User: The target is a protein adenylyltransferase from Euryarchaeota: MIQKTQALKPKSSNNKKQIAIDFANSLNNLEIEKIILFGSVARGEDNEDSDIDILIVTFNIGDDLKIEDEIYGKTFDILLKTGEYLSVKMIDSEHYKQYINFSFYKNIEKDGILIG

The starting antibody Fv, numbered sequentially along each chain: VH: EVQLVESGGGLVQPGGSLRLSCAASGFTVSSSNMNWVRQAPGKGLEWVGEIRNKLRGSTTHYAESVKGRFTISRDDSKNSLYLQMNSLKTEDTAVYYCARGRSGFGVPREGEPRMYPWGQGTTVTVSS VL: DIVMTQTPLSLSVTPGQPASISCKSSQSLLDNYPIIYLNWVLQKPGQSPQRLIYEAKYRASGVPDRFSGSGSGTDFTLKISRVEAEDVGVYYCMQDYDGYTFGQGTKLEIK

Folding the sequences together gives this model.
Amino acid sequence: MIQKTQALKPKSSNNKKQIAIDFANSLNNLEIEKIILFGSVARGEDNEDSDIDILIVTFNIGDDLKIEDEIYGKTFDILLKTGEYLSVKMIDSEHYKQYINFSFYKNIEKDGILIG
Amino acid sequence: EVQLVESGGGLVQPGGSLRLSCAASGFTVSSSNMNWVRQAPGKGLEWVGEIRNKLRGSTTHYAESVKGRFTISRDDSKNSLYLQMNSLKTEDTAVYYCARGRSGFGVPREGEPRMYPWGQGTTVTVSS
Amino acid sequence: DIVMTQTPLSLSVTPGQPASISCKSSQSLLDNYPIIYLNWVLQKPGQSPQRLIYEAKYRASGVPDRFSGSGSGTDFTLKISRVEAEDVGVYYCMQDYDGYTFGQGTKLEIK
């Protein structure tokens, strides 16, 4: 039950959601299954100090230094430009499916927003 | 391919100082947590300390046995890691390895850098 | 600090026989994702340490399938189903849940 939403609150949720969407779009050319916004920003419960929580689900298991280096560069640039910290986690598709019944993934399915 | 090469080891007297270097290739050290690990003669592996990636503010953490005496630093322009060792004691005698730690971003998977790669080590002998 | 305790500290095995090494942590190495922050590292004679097992159970690239890891929480086991001569060395468990700590090491020898 990942939903695509645009409930626009005038301030922190709207701006942070757009930053997350732009980040996800900048990763279009990588081998990524899906990118999910979660946490307080996805629920609309964030404040100015809230991190932007991102889950990246990859297709493969492996040491993919290219994806990690690209994420590092983009999250660092976003921090410098906007002051917003993207808290990024990466997992592969098999792990996501295997542990779908754990509370973290249930909350992702309940409240997460597919952004890429 | 990823590689780490340590240098700077040698013989030093107790109370002396020594600076070790670790040159990296095949990956960017500033995007990874980097570690120093040592092994005294005939003994096991002992973690010495880490420097966290640049996004995490390049903060450093040390084992209690070296805290206040050792300092880890990184030179991003040279893609290199350093260990400054001061007030050396005979128990600091060891082979010193540098090793890449977690990047801090992902769930580890096969090939995820968790203490990989390791360098070949450089030997420090503290003896009068 | 998380303390890692290995048993046995030394193991002498006839080639072809199995071997088993235990590692216990002073606190759980499992997080909410869930990830198990337990690794096994092998140091062969005269060599630098090398990865063997990560997340308690996954083999690193190039590790033969006779090596397997298991466990969760605080109790972990490395098994070698059929020991070969190239398996000699010192085996360490290592946690990277909070900081980094190694077990004492288990020296594997062929008798």

Model: All structures and binding effects described here are computed predictions, not laboratory measurements.

User: Is the heavy-chain L55H variant a stronger or weaker binder than the starting baseline?

Model: Neither; it is predicted to be about on par. In CDR-H2, leucine lies against target Y72, F76 and Y85. Histidine keeps only Y72, while the heavy-chain G104 backbone gains a hydrogen bond to that tyrosine, perhaps compensating. Leucine stays.

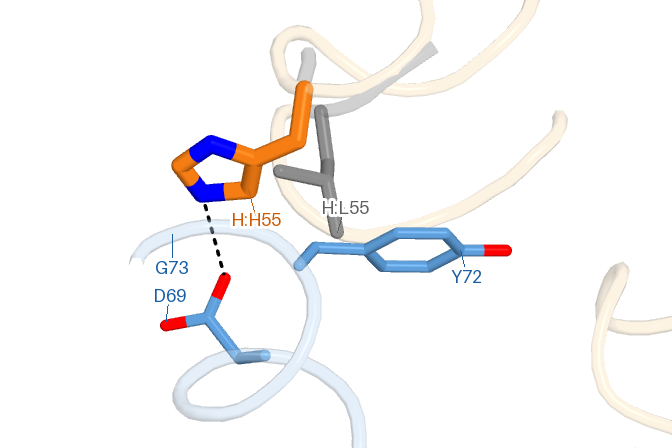
Heavy-chain L55H is overlaid near target D69 and Y72, with the old side chain gray, the new orange and target residues blue. Dashes in these pictures mark polar contacts in a single prediction; some don't hold up in repeat predictions, and the text doesn't count them.

User: Does light-chain P34V outperform the baseline?

Model: Yes, it is predicted to bind better, and becomes the baseline. Both residues at this CDR-L1 position nestle against target Y99 and F102, and a backbone hydrogen bond to target H95 is lost. Valine suits those aromatic rings, but the contacts don't explain the gain.

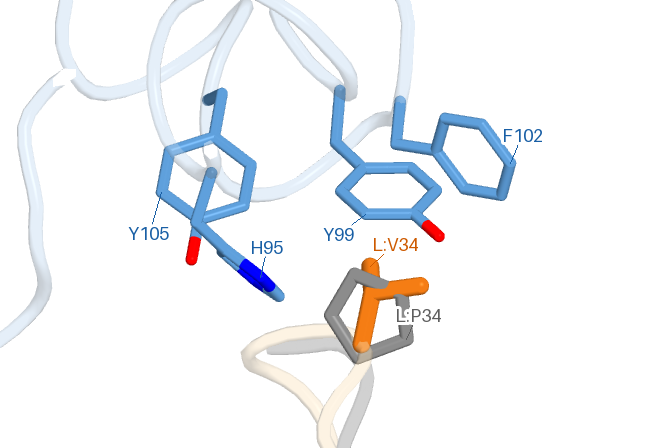
Light-chain P34V is shown with target H95, Y99 and F102.

User: Any binding benefit from heavy-chain R109T with light-chain Y58F?

Model: None; the pair is a large predicted liability and is dropped. In CDR-H3, heavy-chain R109 hydrogen-bonds to the backbone of target N60 and I61, whereas light-chain Y58 in CDR-L2 only grazes target Q98. Threonine may lack arginine's reach, but the variant cannot be placed reliably, and neither mutation is tested alone.

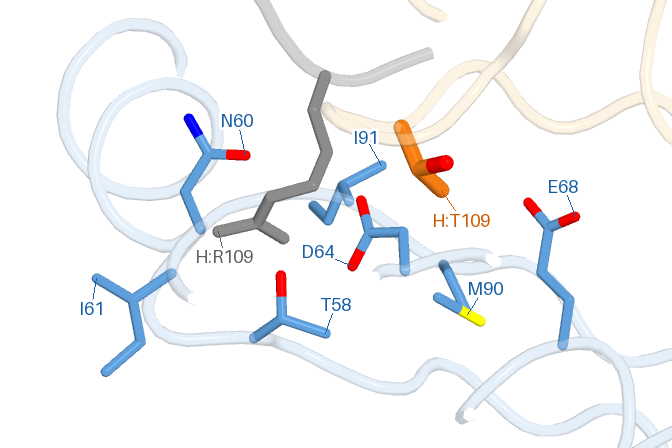
Heavy-chain R109T is superimposed on the earlier pose near target N60, I61 and D64.

User: Is heavy-chain G104V/R109F with light-chain V34W an upgrade or a downgrade?

Model: A steep predicted downgrade, so the baseline holds. Valine adds bulk where glycine skims target V88, phenylalanine removes arginine's hydrogen-bonding group, and tryptophan enlarges the residue beside target Y99 and F102. Crowding is plausible, but there is no trustworthy pose to confirm it.

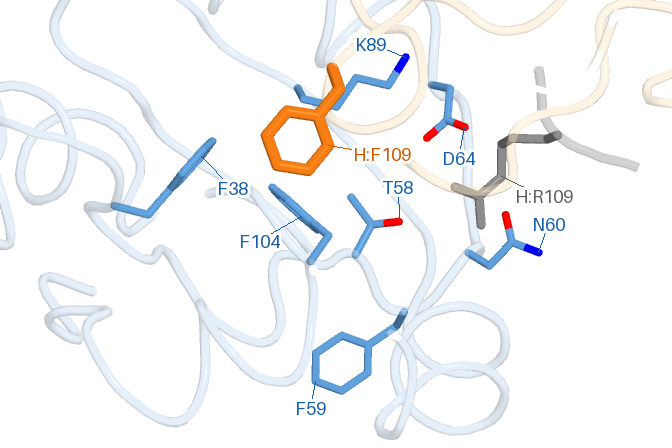
Heavy-chain R109F is superimposed on the earlier pose near target F59, N60 and D64.

User: If we make heavy-chain P108S/M115R and light-chain N32Q, do we lose affinity?

Model: No, predicted affinity rises, and all three carry forward. Neither old CDR-H3 residue has a steady target contact. Now heavy-chain S108 meets target I91 and H95 and hydrogen-bonds to the backbone and side chain of target D92. Heavy-chain R115 rests on target L65 and forms a salt bridge with E68. Light-chain Q32, like asparagine, merely brushes target F104. The new polar pairings probably help, though no mutation is isolated.

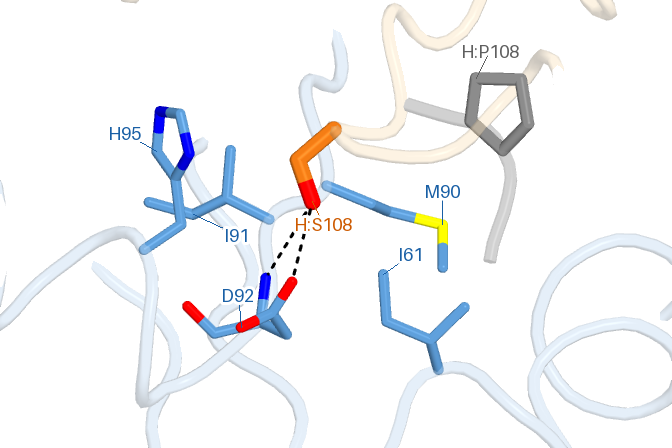
Heavy-chain P108S is overlaid in the new pose with target I91, D92 and H95.

User: Rank heavy-chain T28R/R115F plus light-chain Y33R against the baseline: which binds more strongly?

Model: The baseline, by a wide predicted margin, so it stays. Heavy-chain T28 in CDR-H1 hardly reaches the target, but replacing heavy-chain R115 removes the charge paired with target E68. Light-chain Y33R trades a ring lying against target K89 and F104 for a positive charge near that lysine. Either could hurt; the variant has no dependable pose.

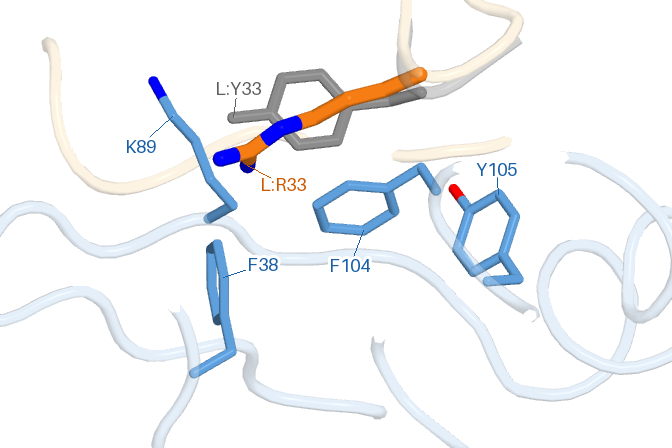
Light-chain Y33R is superimposed on the earlier pose near target K89, F104 and Y105.

User: Is heavy-chain Y116F stronger or weaker than the baseline?

Model: Neither; modelled binding is similar. This CDR-H3 tyrosine only grazes target E68, and phenylalanine makes no lasting contact, so the hydroxyl seems to contribute little. Tyrosine stays.

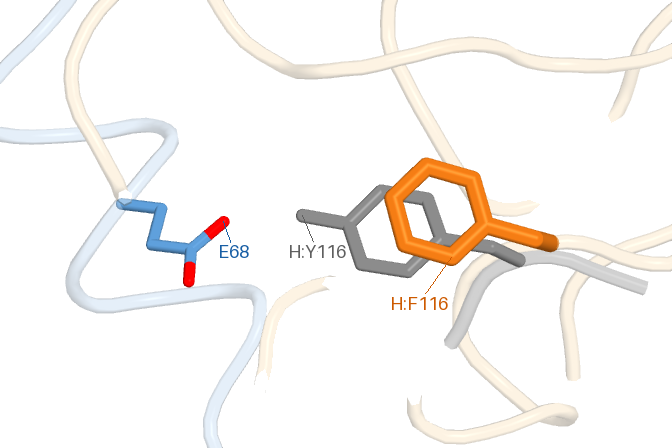
Heavy-chain Y116F is shown with target E68.

User: Is it correct that heavy-chain F105L with light-chain Y33F outperforms the baseline?

Model: No, predicted performance is on par, and neither is kept. In CDR-H3, leucine retains phenylalanine's contacts with target I71, Y72 and V88 and adds E68, but loses the packing and backbone hydrogen bond with target M90. Light-chain F33 preserves tyrosine's contacts and adds target F38. Elsewhere, heavy-chain L55 reaches target T75 and light-chain Y37 hydrogen-bonds to target K89, so gains may balance losses.

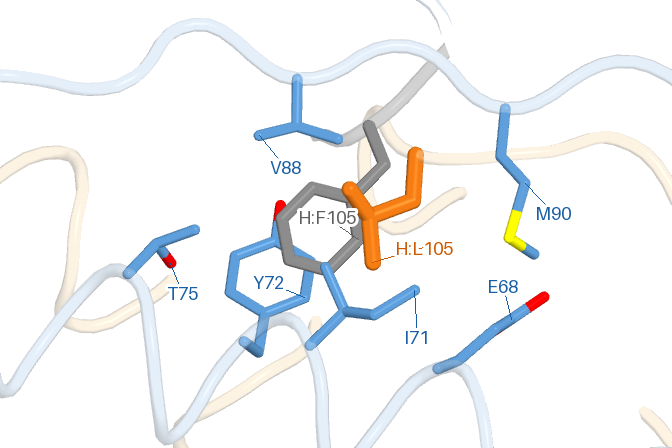
Heavy-chain F105L is shown with target I71, Y72, V88 and M90.

User: Any binding benefit from heavy-chain T28Y/S30L/R109I?

Model: No predicted benefit or harm, so the baseline stands. In CDR-H1, tyrosine makes fuller contact with target D69, and leucine replaces serine's hydrogen bond to target Y72 with packing. Isoleucine gives up arginine's contact with target I61 and salt bridge to D92, and heavy-chain F105 and S108 lose hydrogen bonds to the target backbone. The added packing may offset these losses.

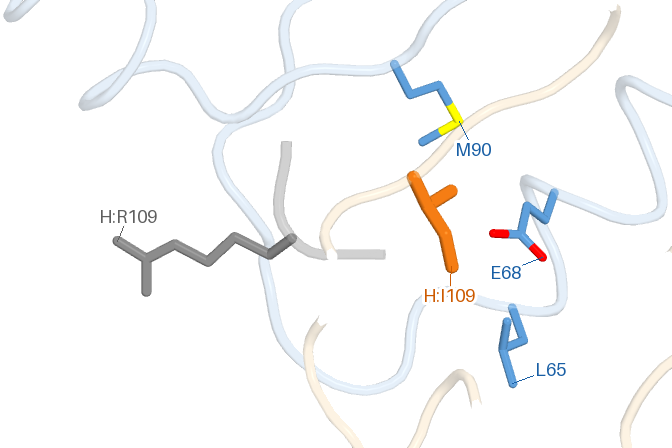
Heavy-chain R109I is overlaid in the new pose with target L65, E68 and M90.

User: Is heavy-chain G104E/G106R an upgrade or a downgrade?

Model: A predicted upgrade, and the new baseline. Both CDR-H3 glycines scarcely touch the target. Now heavy-chain R106 forms salt bridges with target E31 and E68 and leans on M90. The heavy-chain E104 backbone hydrogen-bonds to target K89, and heavy-chain V107 pairs backbones with target M90. Charge matching and pairing along the target strand may together outweigh a new repulsion between heavy-chain R56 and target K89.

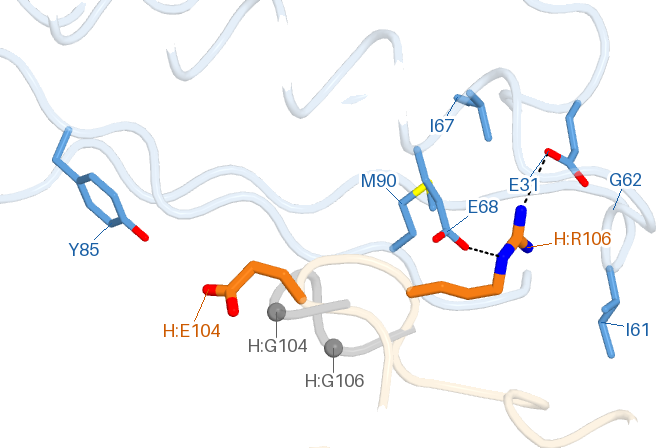
Heavy-chain G104E/G106R is overlaid in the new pose with target E31, E68, Y85 and M90.

User: If we make heavy-chain R106M, do we lose affinity?

Model: No, affinity is expected to hold. Methionine loses both salt bridges but fits against target I61, E68 and M90, while heavy-chain L55 gains target L79. Positive charge therefore looks dispensable here, perhaps because packing can substitute. The baseline keeps arginine.

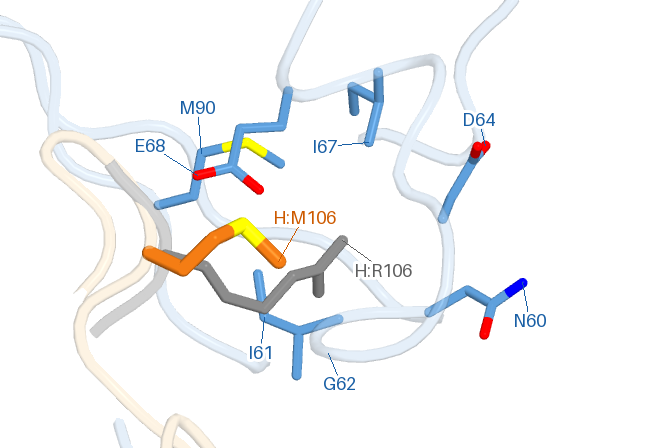
Heavy-chain R106M is shown with target I61, E68 and M90.

User: Which binds more strongly, heavy-chain R114I with light-chain V34M or the baseline?

Model: Neither; they look equivalent in the predictions, and the baseline remains. Isoleucine forfeits a CDR-H3 salt bridge to target D63, while methionine covers target Y99 and F102 as valine does. Heavy-chain E104 gains a hydrogen bond to target Y85. The bridge may be minor, or its loss compensated.

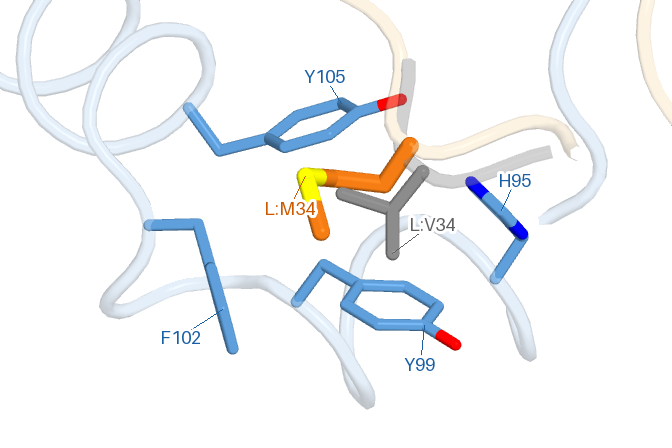
Light-chain V34M is shown with target Y99 and F102.

User: Is heavy-chain R109Y with light-chain Y33Q a stronger or weaker binder?

Model: Weaker, the predictions say, so it is set aside. Heavy-chain Y109 still meets target I61 but cannot form arginine's salt bridges to target D92 and E94. Light-chain Q33 keeps its backbone hydrogen bonds and contact with target F104, but loses the ring's packing against target K89 and I91. Heavy-chain E104 also loses its bond to target K89. Either mutation could be responsible.

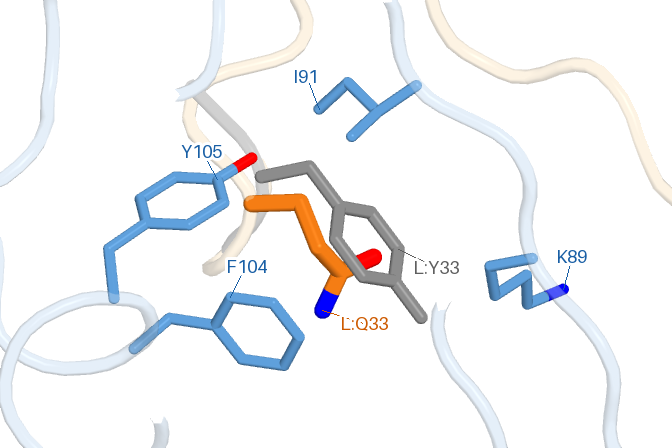
Light-chain Y33Q is shown with target K89, I91 and F104.

User: Does heavy-chain R106T with light-chain Y33F outperform the baseline?

Model: No, computed binding is comparable, and neither is adopted. Threonine exchanges arginine's salt bridges for a hydrogen bond to target E68 and contact with I61. Phenylalanine loses target I91 but retains K89, F104 and the backbone hydrogen bonds, suggesting that the ring matters more than the hydroxyl.

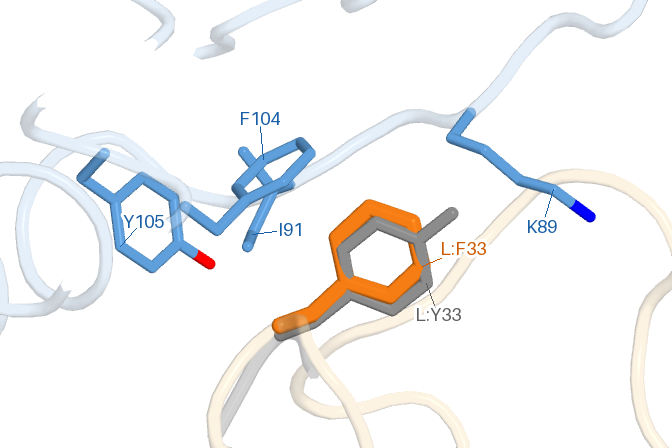
Light-chain Y33F is shown with target K89, I91, F104 and Y105.

User: Which design is best overall?

Model: The one with heavy-chain G104E/G106R/P108S/M115R and light-chain N32Q/P34V, predicted to bind far better than the start: VH: EVQLVESGGGLVQPGGSLRLSCAASGFTVSSSNMNWVRQAPGKGLEWVGEIRNKLRGSTTHYAESVKGRFTISRDDSKNSLYLQMNSLKTEDTAVYYCARGRSEFRVSREGEPRRYPWGQGTTVTVSS VL: DIVMTQTPLSLSVTPGQPASISCKSSQSLLDQYVIIYLNWVLQKPGQSPQRLIYEAKYRASGVPDRFSGSGSGTDFTLKISRVEAEDVGVYYCMQDYDGYTFGQGTKLEIK

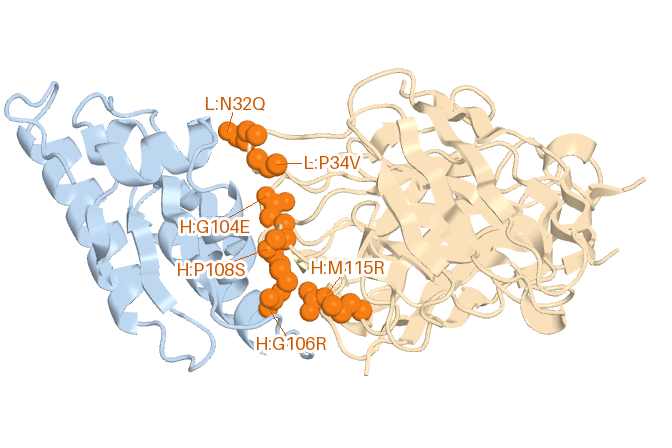
The final complex shows the target in pale blue and the binder in pale orange, with mutated side chains as orange spheres.

User: What does this target want from a binder?

Model: The predictions favor a CDR-H3 that pairs backbones with the target strand at M90. On the heavy chain, they favor a hydrophobic residue at 105 against target I71, Y72 and V88, and a residue at 106 that engages target E68: arginine, methionine or, in combination, threonine. Heavy-chain S108 beside target D92, R115 against target L65, and E104 are favored as parts of combined changes.

On the light chain, they favor an aromatic ring at 33 against target K89 and F104, and valine or possibly methionine at 34 against target Y99 and F102.

They suggest avoiding arginine or glutamine at light-chain 33, and combining heavy-chain G104V/R109F with light-chain V34W. Heavy-chain R109, facing target D92 and E94, is safer kept, although one variant tolerates isoleucine. These cautions all come from combined mutations, so individual blame remains uncertain.